A binder at this site on the C_GCAxxG_C_C family protein from Ruminococcus had to suit two kinds of chemistry on a mostly helical surface: a greasy stretch of aliphatic and aromatic side chains, and a polar one where positive and negative charges sit together. The binder was a nanobody, altered one swap at a time, and each design was compared with the best so far, called the reference. All structures and binding changes here were computed from predicted interfaces, and none was measured.

Target sequence: MKENAIKAAEYHKSGLSCSASVLSAFRNEISLDEKQAVLTAMPMAGGRMTKCGAVLAAEYVIRNKYPDDIAEKKVNDFEKKFISMNKSVICRELKGTGTGKVLRSCRGCVMDSAEILSEIIQDNNV

Starting nanobody: QVQLVESGGGLVQPGRSLRLSCAASGYPLSLYAVAWYRQAPGKQRELVASINILGNTYYADSVKGRFTISRDNGKNTVYLQMNSLKPEDTAVYYCNVKIFDYWGQGTQVTVSS

The predicted pose of the binder on its target:
Amino acid sequence: MKENAIKAAEYHKSGLSCSASVLSAFRNEISLDEKQAVLTAMPMAGGRMTKCGAVLAAEYVIRNKYPDDIAEKKVNDFEKKFISMNKSVICRELKGTGTGKVLRSCRGCVMDSAEILSEIIQDNNV
Amino acid sequence: QVQLVESGGGLVQPGRSLRLSCAASGYPLSLYAVAWYRQAPGKQRELVASINILGNTYYADSVKGRFTISRDNGKNTVYLQMNSLKPEDTAVYYCNVKIFDYWGQGTQVTVSS
């Protein structure tokens, strides 16, 4: 398990939201401090958007680390990998709201998002 | 929810300039990438320009050299300076904070003799 995935899981255990946990673990990749990362992640949390907050935070890092055309490709690759693992990027579906079947725990989504994001960032020389 | 307000549109003659503004209430735009899109009648919305939190910009080929996106964090506003306007630039212009996928009412730009 990559160091930033461990950090993101520990942030989540300490009480940060799914989005804040991922963004805080990767904040240095886009030159945010801790306060900025938490503030930036706040609108992504709590089911305020359709997509999972951990997924949104990972995509935010990609879109602000890479130029637009490269970022769109990497976001697509991120989502494909996440869906292959968890069947969805939709918060309600992952939690099993309405179906009663949890596809992935919130902490699991945090860990998976951070792991995939670490791979994408380290694969700069594809 | 995030609210974005576009302004600065109008009717102008070809070759003239306009400056569009995108203002947000209740949160700092400096923490988000912002893009300008436009939509002409009967066409799909197209990306015109964007600026990310590091200041890197992107421009569609159709506007490169004529349009400039900029950010004023002190006013919590992003601008689109549109020079050498052409009739083909006629559209409703929208600003968007990409991560939110949220759209305002837009501002009409009409370039006509």
């Amino acid at each position: 398990m990559k160091e930033n995935a461990i950090k993101a899981a520990e942030y989540h255990k300490s009480g940060l939201s799914c989005s804040a946990s991922v963004l805080s673990a990767f904040r240095n990749e886009i030159s945010l401090d801790e306060k900025q990362a938490v503030l930036t992640a706040m609108p992504m949390a709590g089911g305020r958007m359709t997509k999972c907050g951990a997924v949104l935070a990972a995509e935010y890092v990609i879109r602000n680390k890479y130029p637009d055309d490269i970022a769109e490709k990497k976001v697509n690759d991120f989502e494909k990998k996440f869906i292959s693992m968890n069947k969805s990027v939709i918060c309600r579906e992952l939690k099993g709201t309405g179906t009663g079947k949890v596809l992935r725990s919130c902490r699991g989504c945090v860990m998976d998002s951070a792991e995939i994001l670490s791979e994408i960032i380290q694969d700069n020389n594809v | 929810q995030v609210q974005l307000v576009e302004s600065g549109g109008g009717l102008v003659q070809p070759g003239r300039s306009l400056r569009l503004s995108c203002a947000a209430s209740g949160y700092p735009l400096s923490l988000y990438a912002v893009a300008w899109y436009r939509q002409a009648p009967g066409k799909q919305r197209e990306l015109v320009a964007s600026i990310n939190i590091l200041g890197n910009t992107y421009y569609a080929d159709s506007v490169k050299g004529r349009f400039t996106i900029s950010r004023d964090n002190g006013k919590n506003t992003v601008y689109l300076q549109m020079n050498s306007l052409k009739p083909e630039d006629t559209a409703v212009y929208y600003c968007n904070v990409k991560i939110f996928d949220y759209w305002g009412q837009g501002t009409q730009v009409t370039v006509s003799s």

Numbering is sequential along each chain, with no antibody scheme applied. Swaps always refer to the nanobody.

I53V, in CDR2, was expected to hurt binding. Ile53 had rested against the target's Ile30, Leu32 and Asn64, with a backbone hydrogen bond to Asn64. The valine design could not be placed reliably, but a side chain one carbon shorter plausibly filled this largely hydrophobic spot less well.

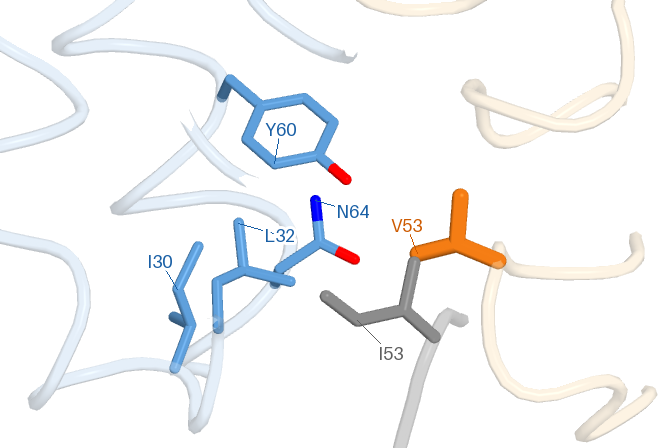
I53V near the target's Ile30, Leu32, Tyr60 and Asn64, with the old side chain gray, the new one orange and target residues blue. Each close-up shows one of several predicted models, with close polar atoms joined by dashes; the text goes by what most predictions agree on, which may be fewer bonds.

For Y58R, also in CDR2, the predicted effect was negative. Tyr58 had lain against the target's Asp68, which arginine might in principle have paired with. No dependable structure emerged to show such a pair, and the opposite charge evidently did not make up for the ring.

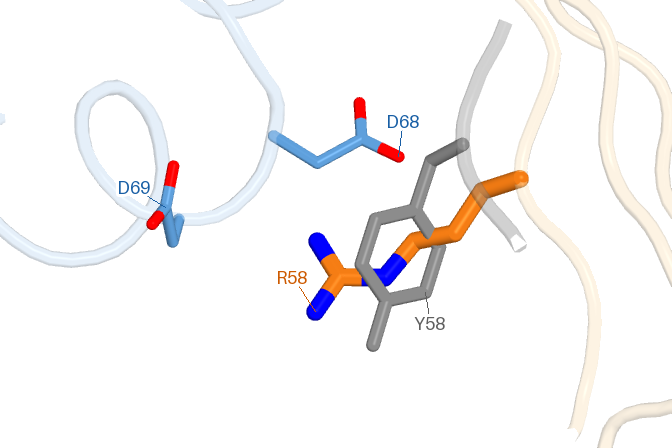
Y58R beside the target's Asp68 and Asp69.

Y58F was expected to make little difference, and the reference stayed. Phenylalanine keeps the ring that met the target's Asp68 and drops only the hydroxyl. That suggested the hydroxyl mattered little, although this design's position on the target was uncertain.

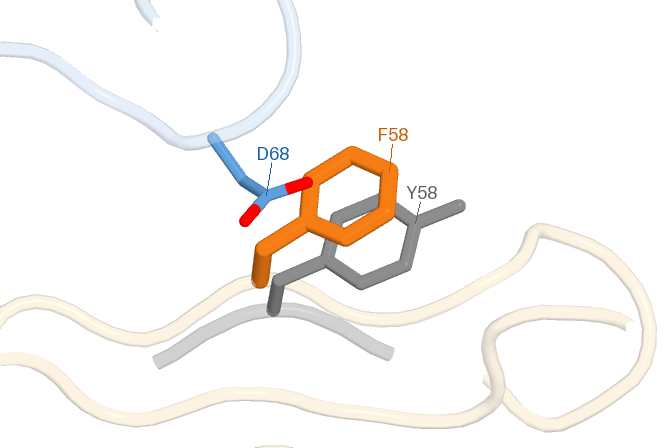
Y58F beside the target's Asp68.

The calculation disfavored L54F. Leu54, in CDR2, had only grazed the target's Ile30 and Asn64. A rigid ring may have been awkward to accommodate there, but the modelled complex was too doubtful to say.

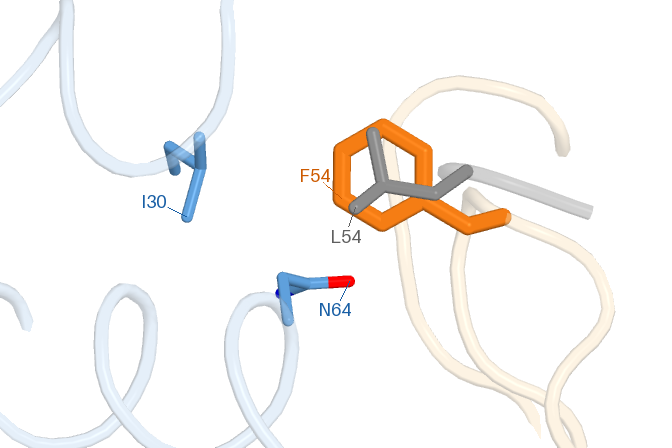
L54F near the target's Ile30 and Asn64.

Y32F, in CDR1, had a negative predicted effect. Tyr32 had sat against the target's Thr40 and Tyr60 and hydrogen-bonded to the backbone of Thr40. Phenylalanine has no hydroxyl to make that bond, which was the likeliest cause, though the new contacts could not be established.

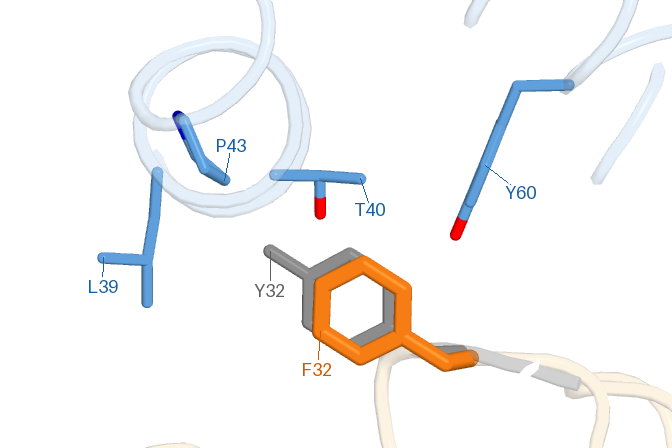
Y32F among the target's Leu39, Thr40, Pro43 and Tyr60.

L31Y was expected to hurt. Leu31, in CDR1, had nestled against the target's Gln36 and Leu39 while its backbone hydrogen-bonded to Tyr60. The tyrosine's placement remained unresolved; a long, flat ring may have fitted poorly where a compact branched chain had been.

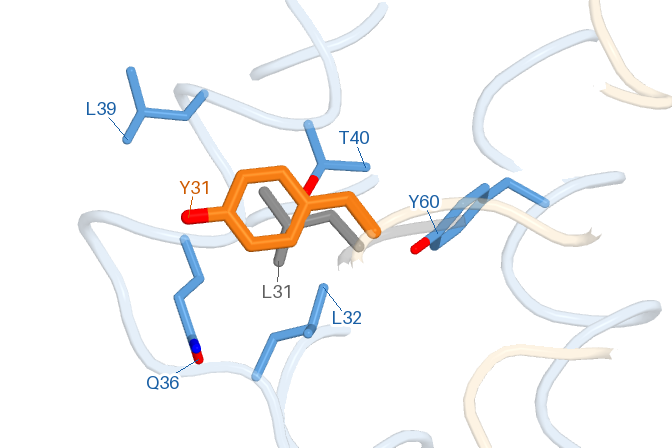
L31Y among the target's Leu32, Gln36, Leu39, Thr40 and Tyr60.

Y58P was disfavored by the calculation. Proline removes the aromatic face that had met the target's Asp68, and it also restricts the backbone and lacks an amide hydrogen. Without a trustworthy structure, these possible costs could not be separated.

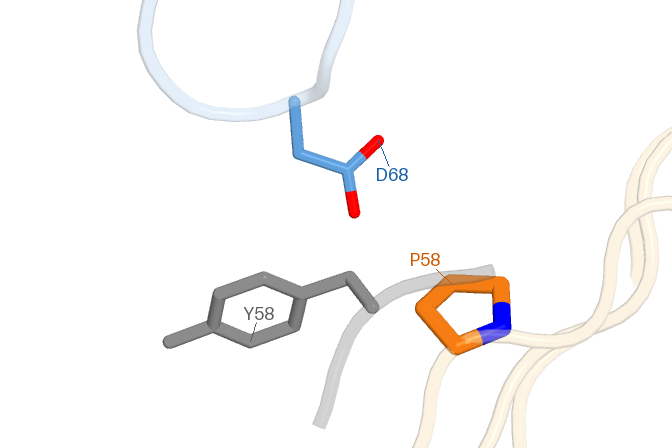
Y58P beside the target's Asp68.

With Y58L, the predicted effect was negative. Leucine offered hydrophobic bulk in place of the ring against the target's Asp68, and no clear binding arrangement resulted. Since only phenylalanine had matched tyrosine, the position appeared to prefer a flat aromatic side chain.

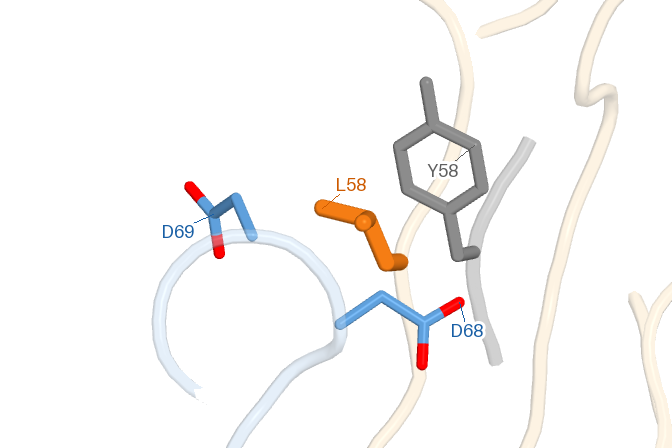
Y58L beside the target's Asp68 and Asp69.

The swap I53Y was expected to hurt binding. It put a much larger side chain where isoleucine had met the target's Ile30, Leu32 and Asn64, and its own contacts were uncertain. Taken with valine, it suggested a spot closely matched to isoleucine's size and shape.

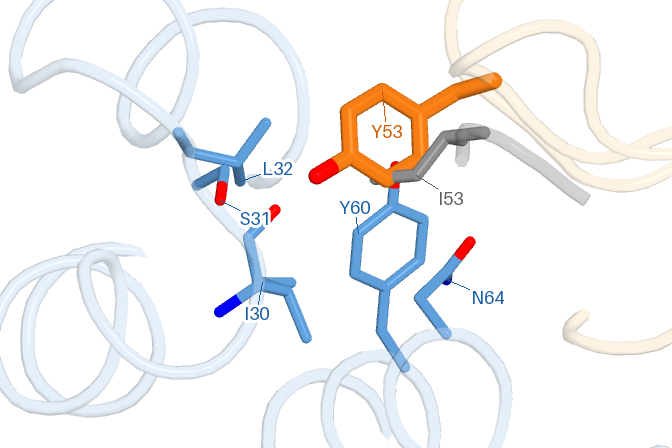
I53Y near the target's Ile30, Ser31, Leu32, Tyr60 and Asn64.

P28I, in CDR1, was disfavored. Pro28 had made no consistent contact with the target and the new design could not be positioned with confidence, so contacts did not explain the result. Proline may have helped hold the loop in shape.

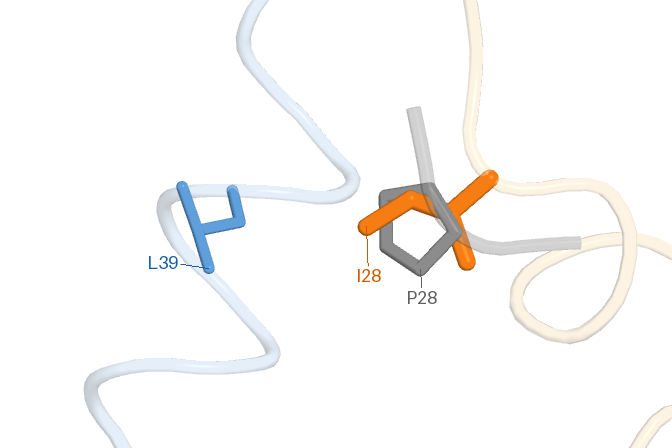
P28I near the target's Leu39.

In CDR3, F100V gave a negative predicted effect. Phe100 had leaned on the target's Pro43 and Met49. Valine is short and branches close to the backbone, so it may have fallen short of this nonpolar patch, although the model was too unsure to show that.

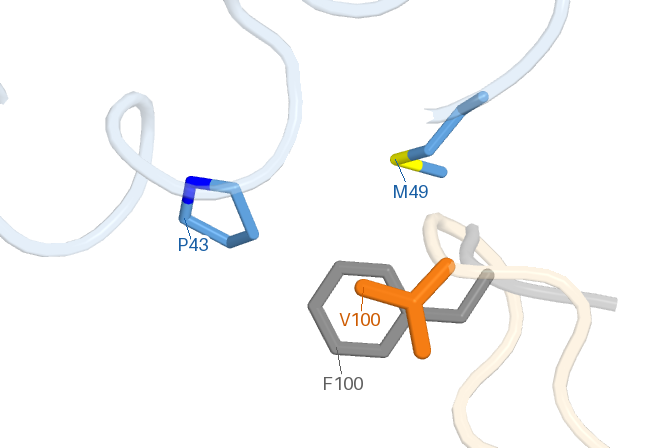
F100V near the target's Pro43 and Met49.

The calculation disfavored N52H. Asn52, in CDR2, had made only glancing contact with the target's Arg63 and Asn64. The histidine design had no well-defined placement, leaving only the inference that a small amide suited this polar stretch better than a ring.

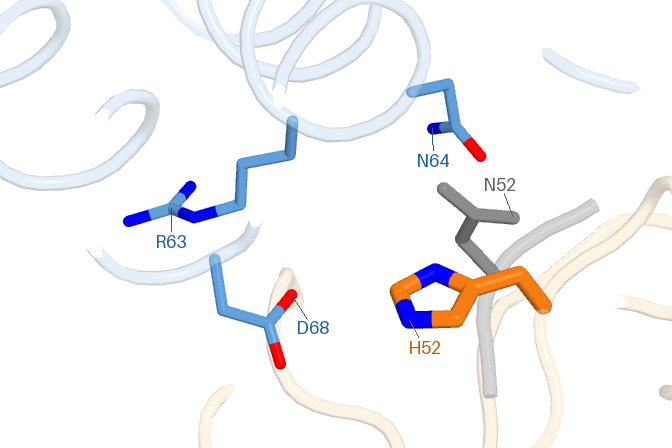
N52H near the target's Arg63, Asn64 and Asp68.

F100L was expected to help, and it became the reference. Phenylalanine had touched the target's Pro43 and Met49, whereas leucine kept only Pro43, so extra contact was not the explanation. Leucine reaches farther than valine and is less bulky than phenylalanine, and may have met Pro43 while letting the neighboring residues settle more comfortably.

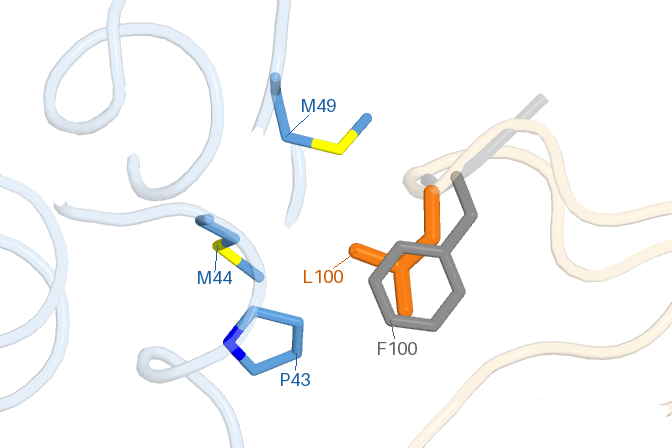
F100L near the target's Pro43, Met44 and Met49.

A33L, made on that reference, was favored by the calculation and was carried forward too. Ala33, in CDR1, had merely brushed the target's Asn64, while leucine reached Arg63. Arginine carries a nonpolar stem beneath its charged tip, and leucine probably used that surface while filling space that alanine had left open.

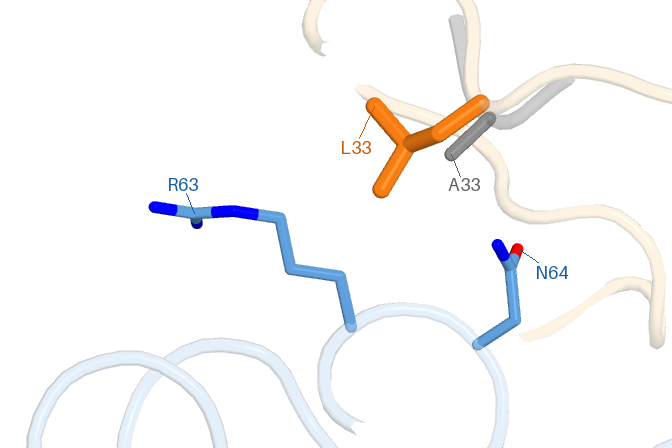
A33L near the target's Arg63 and Asn64.

For L31F, the predicted effect was strongly negative. Phenylalanine kept leucine's contact with the target's Gln36 and the backbone hydrogen bond to Tyr60, but lost Leu39. The nanobody's Tyr32 gained contact with the target's Tyr60, yet in CDR2, Asn52 lost a hydrogen bond to the backbone of the target's Asn64, and Ile53 left the target's Leu32. The ring seemed to shift the nanobody enough to disturb a neighboring loop, in keeping with the earlier result for tyrosine.

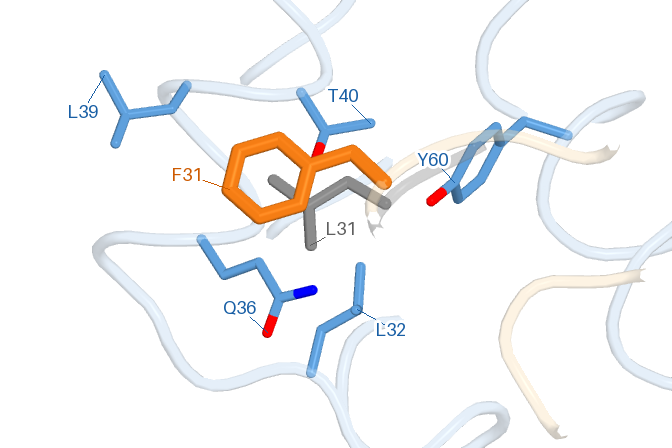
L31F among the target's Leu32, Gln36, Leu39, Thr40 and Tyr60.

The calculation favored Y27M, which joined F100L and A33L in the reference. Tyr27, in CDR1, had touched the target's Pro43, while methionine made no lasting contact with the target. The contacts therefore did not account for the gain. A slimmer, flexible side chain may have eased crowding near Pro43 or suited the loop better.

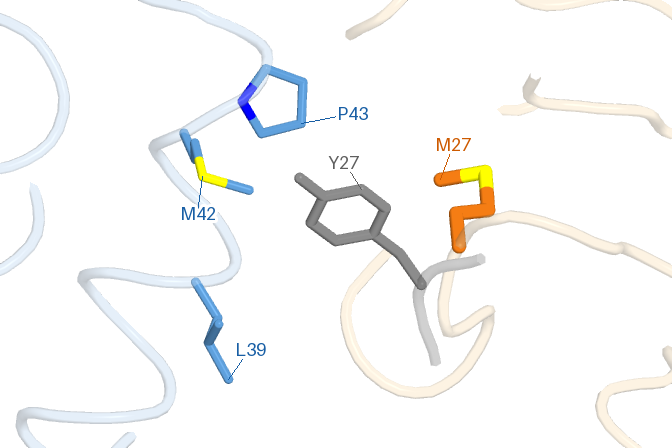
Y27M near the target's Leu39, Met42 and Pro43.

L100F, which restored the original residue in this newer setting, was expected to hurt a great deal. Leucine had met only the target's Pro43, and phenylalanine added Met44 and Met49. Meanwhile the nanobody's Lys98 lost its contact with the target's Arg63. The ring may have gained its broader footprint by displacing CDR3, and leucine had now been preferred to it in both settings.

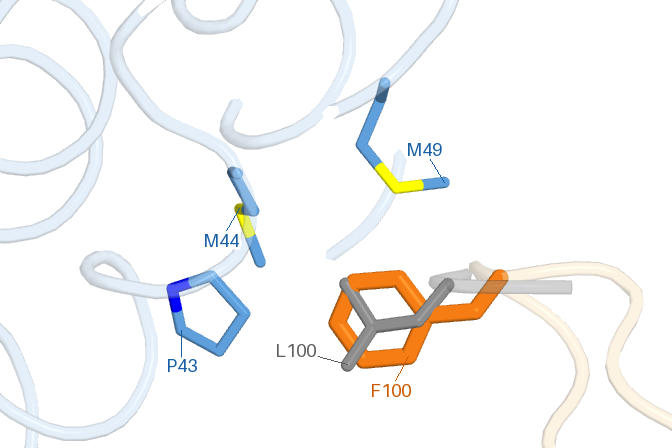
L100F near the target's Pro43, Met44 and Met49.

S50E had a negative predicted effect, leaving the reference unchanged. Ser50, in CDR2, had hydrogen-bonded to the target's Asp68 in the starting design but by now only skimmed it. Glutamate pressed against Asp68, bringing like charges together. That repulsion probably outweighed what was gained elsewhere: a salt bridge from the nanobody's Lys98 to Asp68, and contact between its Leu33 and the target's Arg63, which had lapsed in the reference.

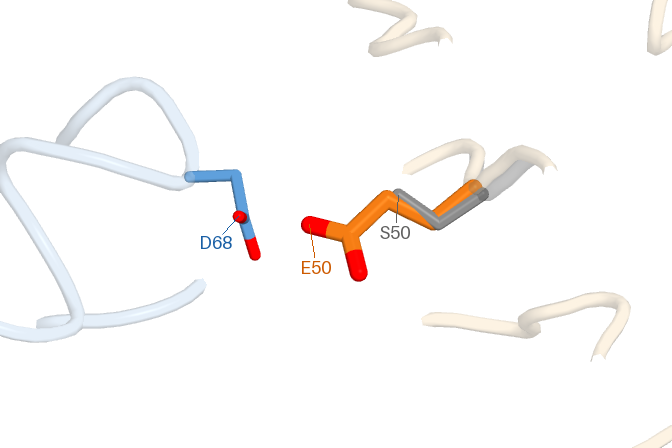
S50E beside the target's Asp68.

The best design overall was Y27M+A33L+F100L. The calculation favored it over the starting nanobody by a wide margin, and its interface was predicted with confidence.

Final sequence: QVQLVESGGGLVQPGRSLRLSCAASGMPLSLYLVAWYRQAPGKQRELVASINILGNTYYADSVKGRFTISRDNGKNTVYLQMNSLKPEDTAVYYCNVKILDYWGQGTQVTVSS

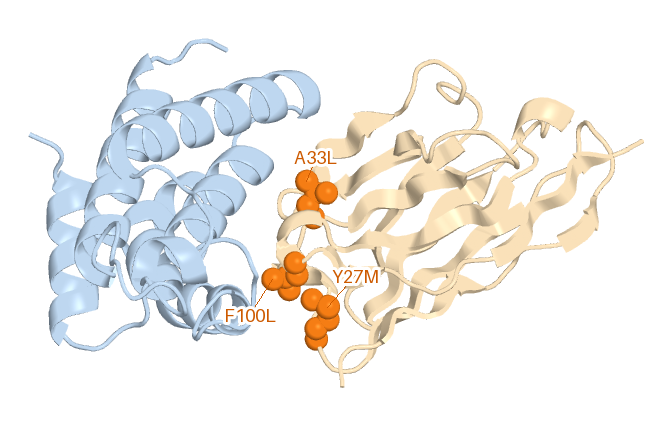
The whole final complex, with the target pale blue, the nanobody pale orange and the side chains that differ from the start as orange spheres.

On the greasy part of this target, the predictions favored aliphatic side chains of closely matched size. These were the nanobody's Leu31 against the target's Gln36 and Leu39, Ile53 against Ile30, Leu32, Tyr60 and Asn64, and Leu100 against Pro43. The nanobody's Ile99 also lay against the target's Met44, Leu56, Glu59 and Tyr60, but was never varied. Leucine was preferred to alanine at position 33 and methionine to tyrosine at 27, though neither held a steady contact in the final model. Pro28 and Leu54 were better left alone than given the replacements tried.

The modelled polar anchors were the nanobody's Tyr32, bonded to the backbone of the target's Thr40, and Asn52, bonded to the backbone of the target's Asn64, along with bonds from the backbones of Leu31 and Ile53. Position 58 did best with an aromatic ring against the target's Asp68, with or without a hydroxyl. The nanobody's Lys98, also untested, ended in a salt bridge with the target's Glu72 despite lying close to the like-charged Arg63.

The predictions argued against aromatic rings at nanobody positions 31, 53 and 100, shortening 53 or 100 to valine, removing the hydroxyl of Tyr32, replacing Asn52 with histidine, and placing an acid at 50 beside the target's Asp68. Overall, they favored side chains that fitted without unsettling their neighbors, even where a larger one touched more of the target.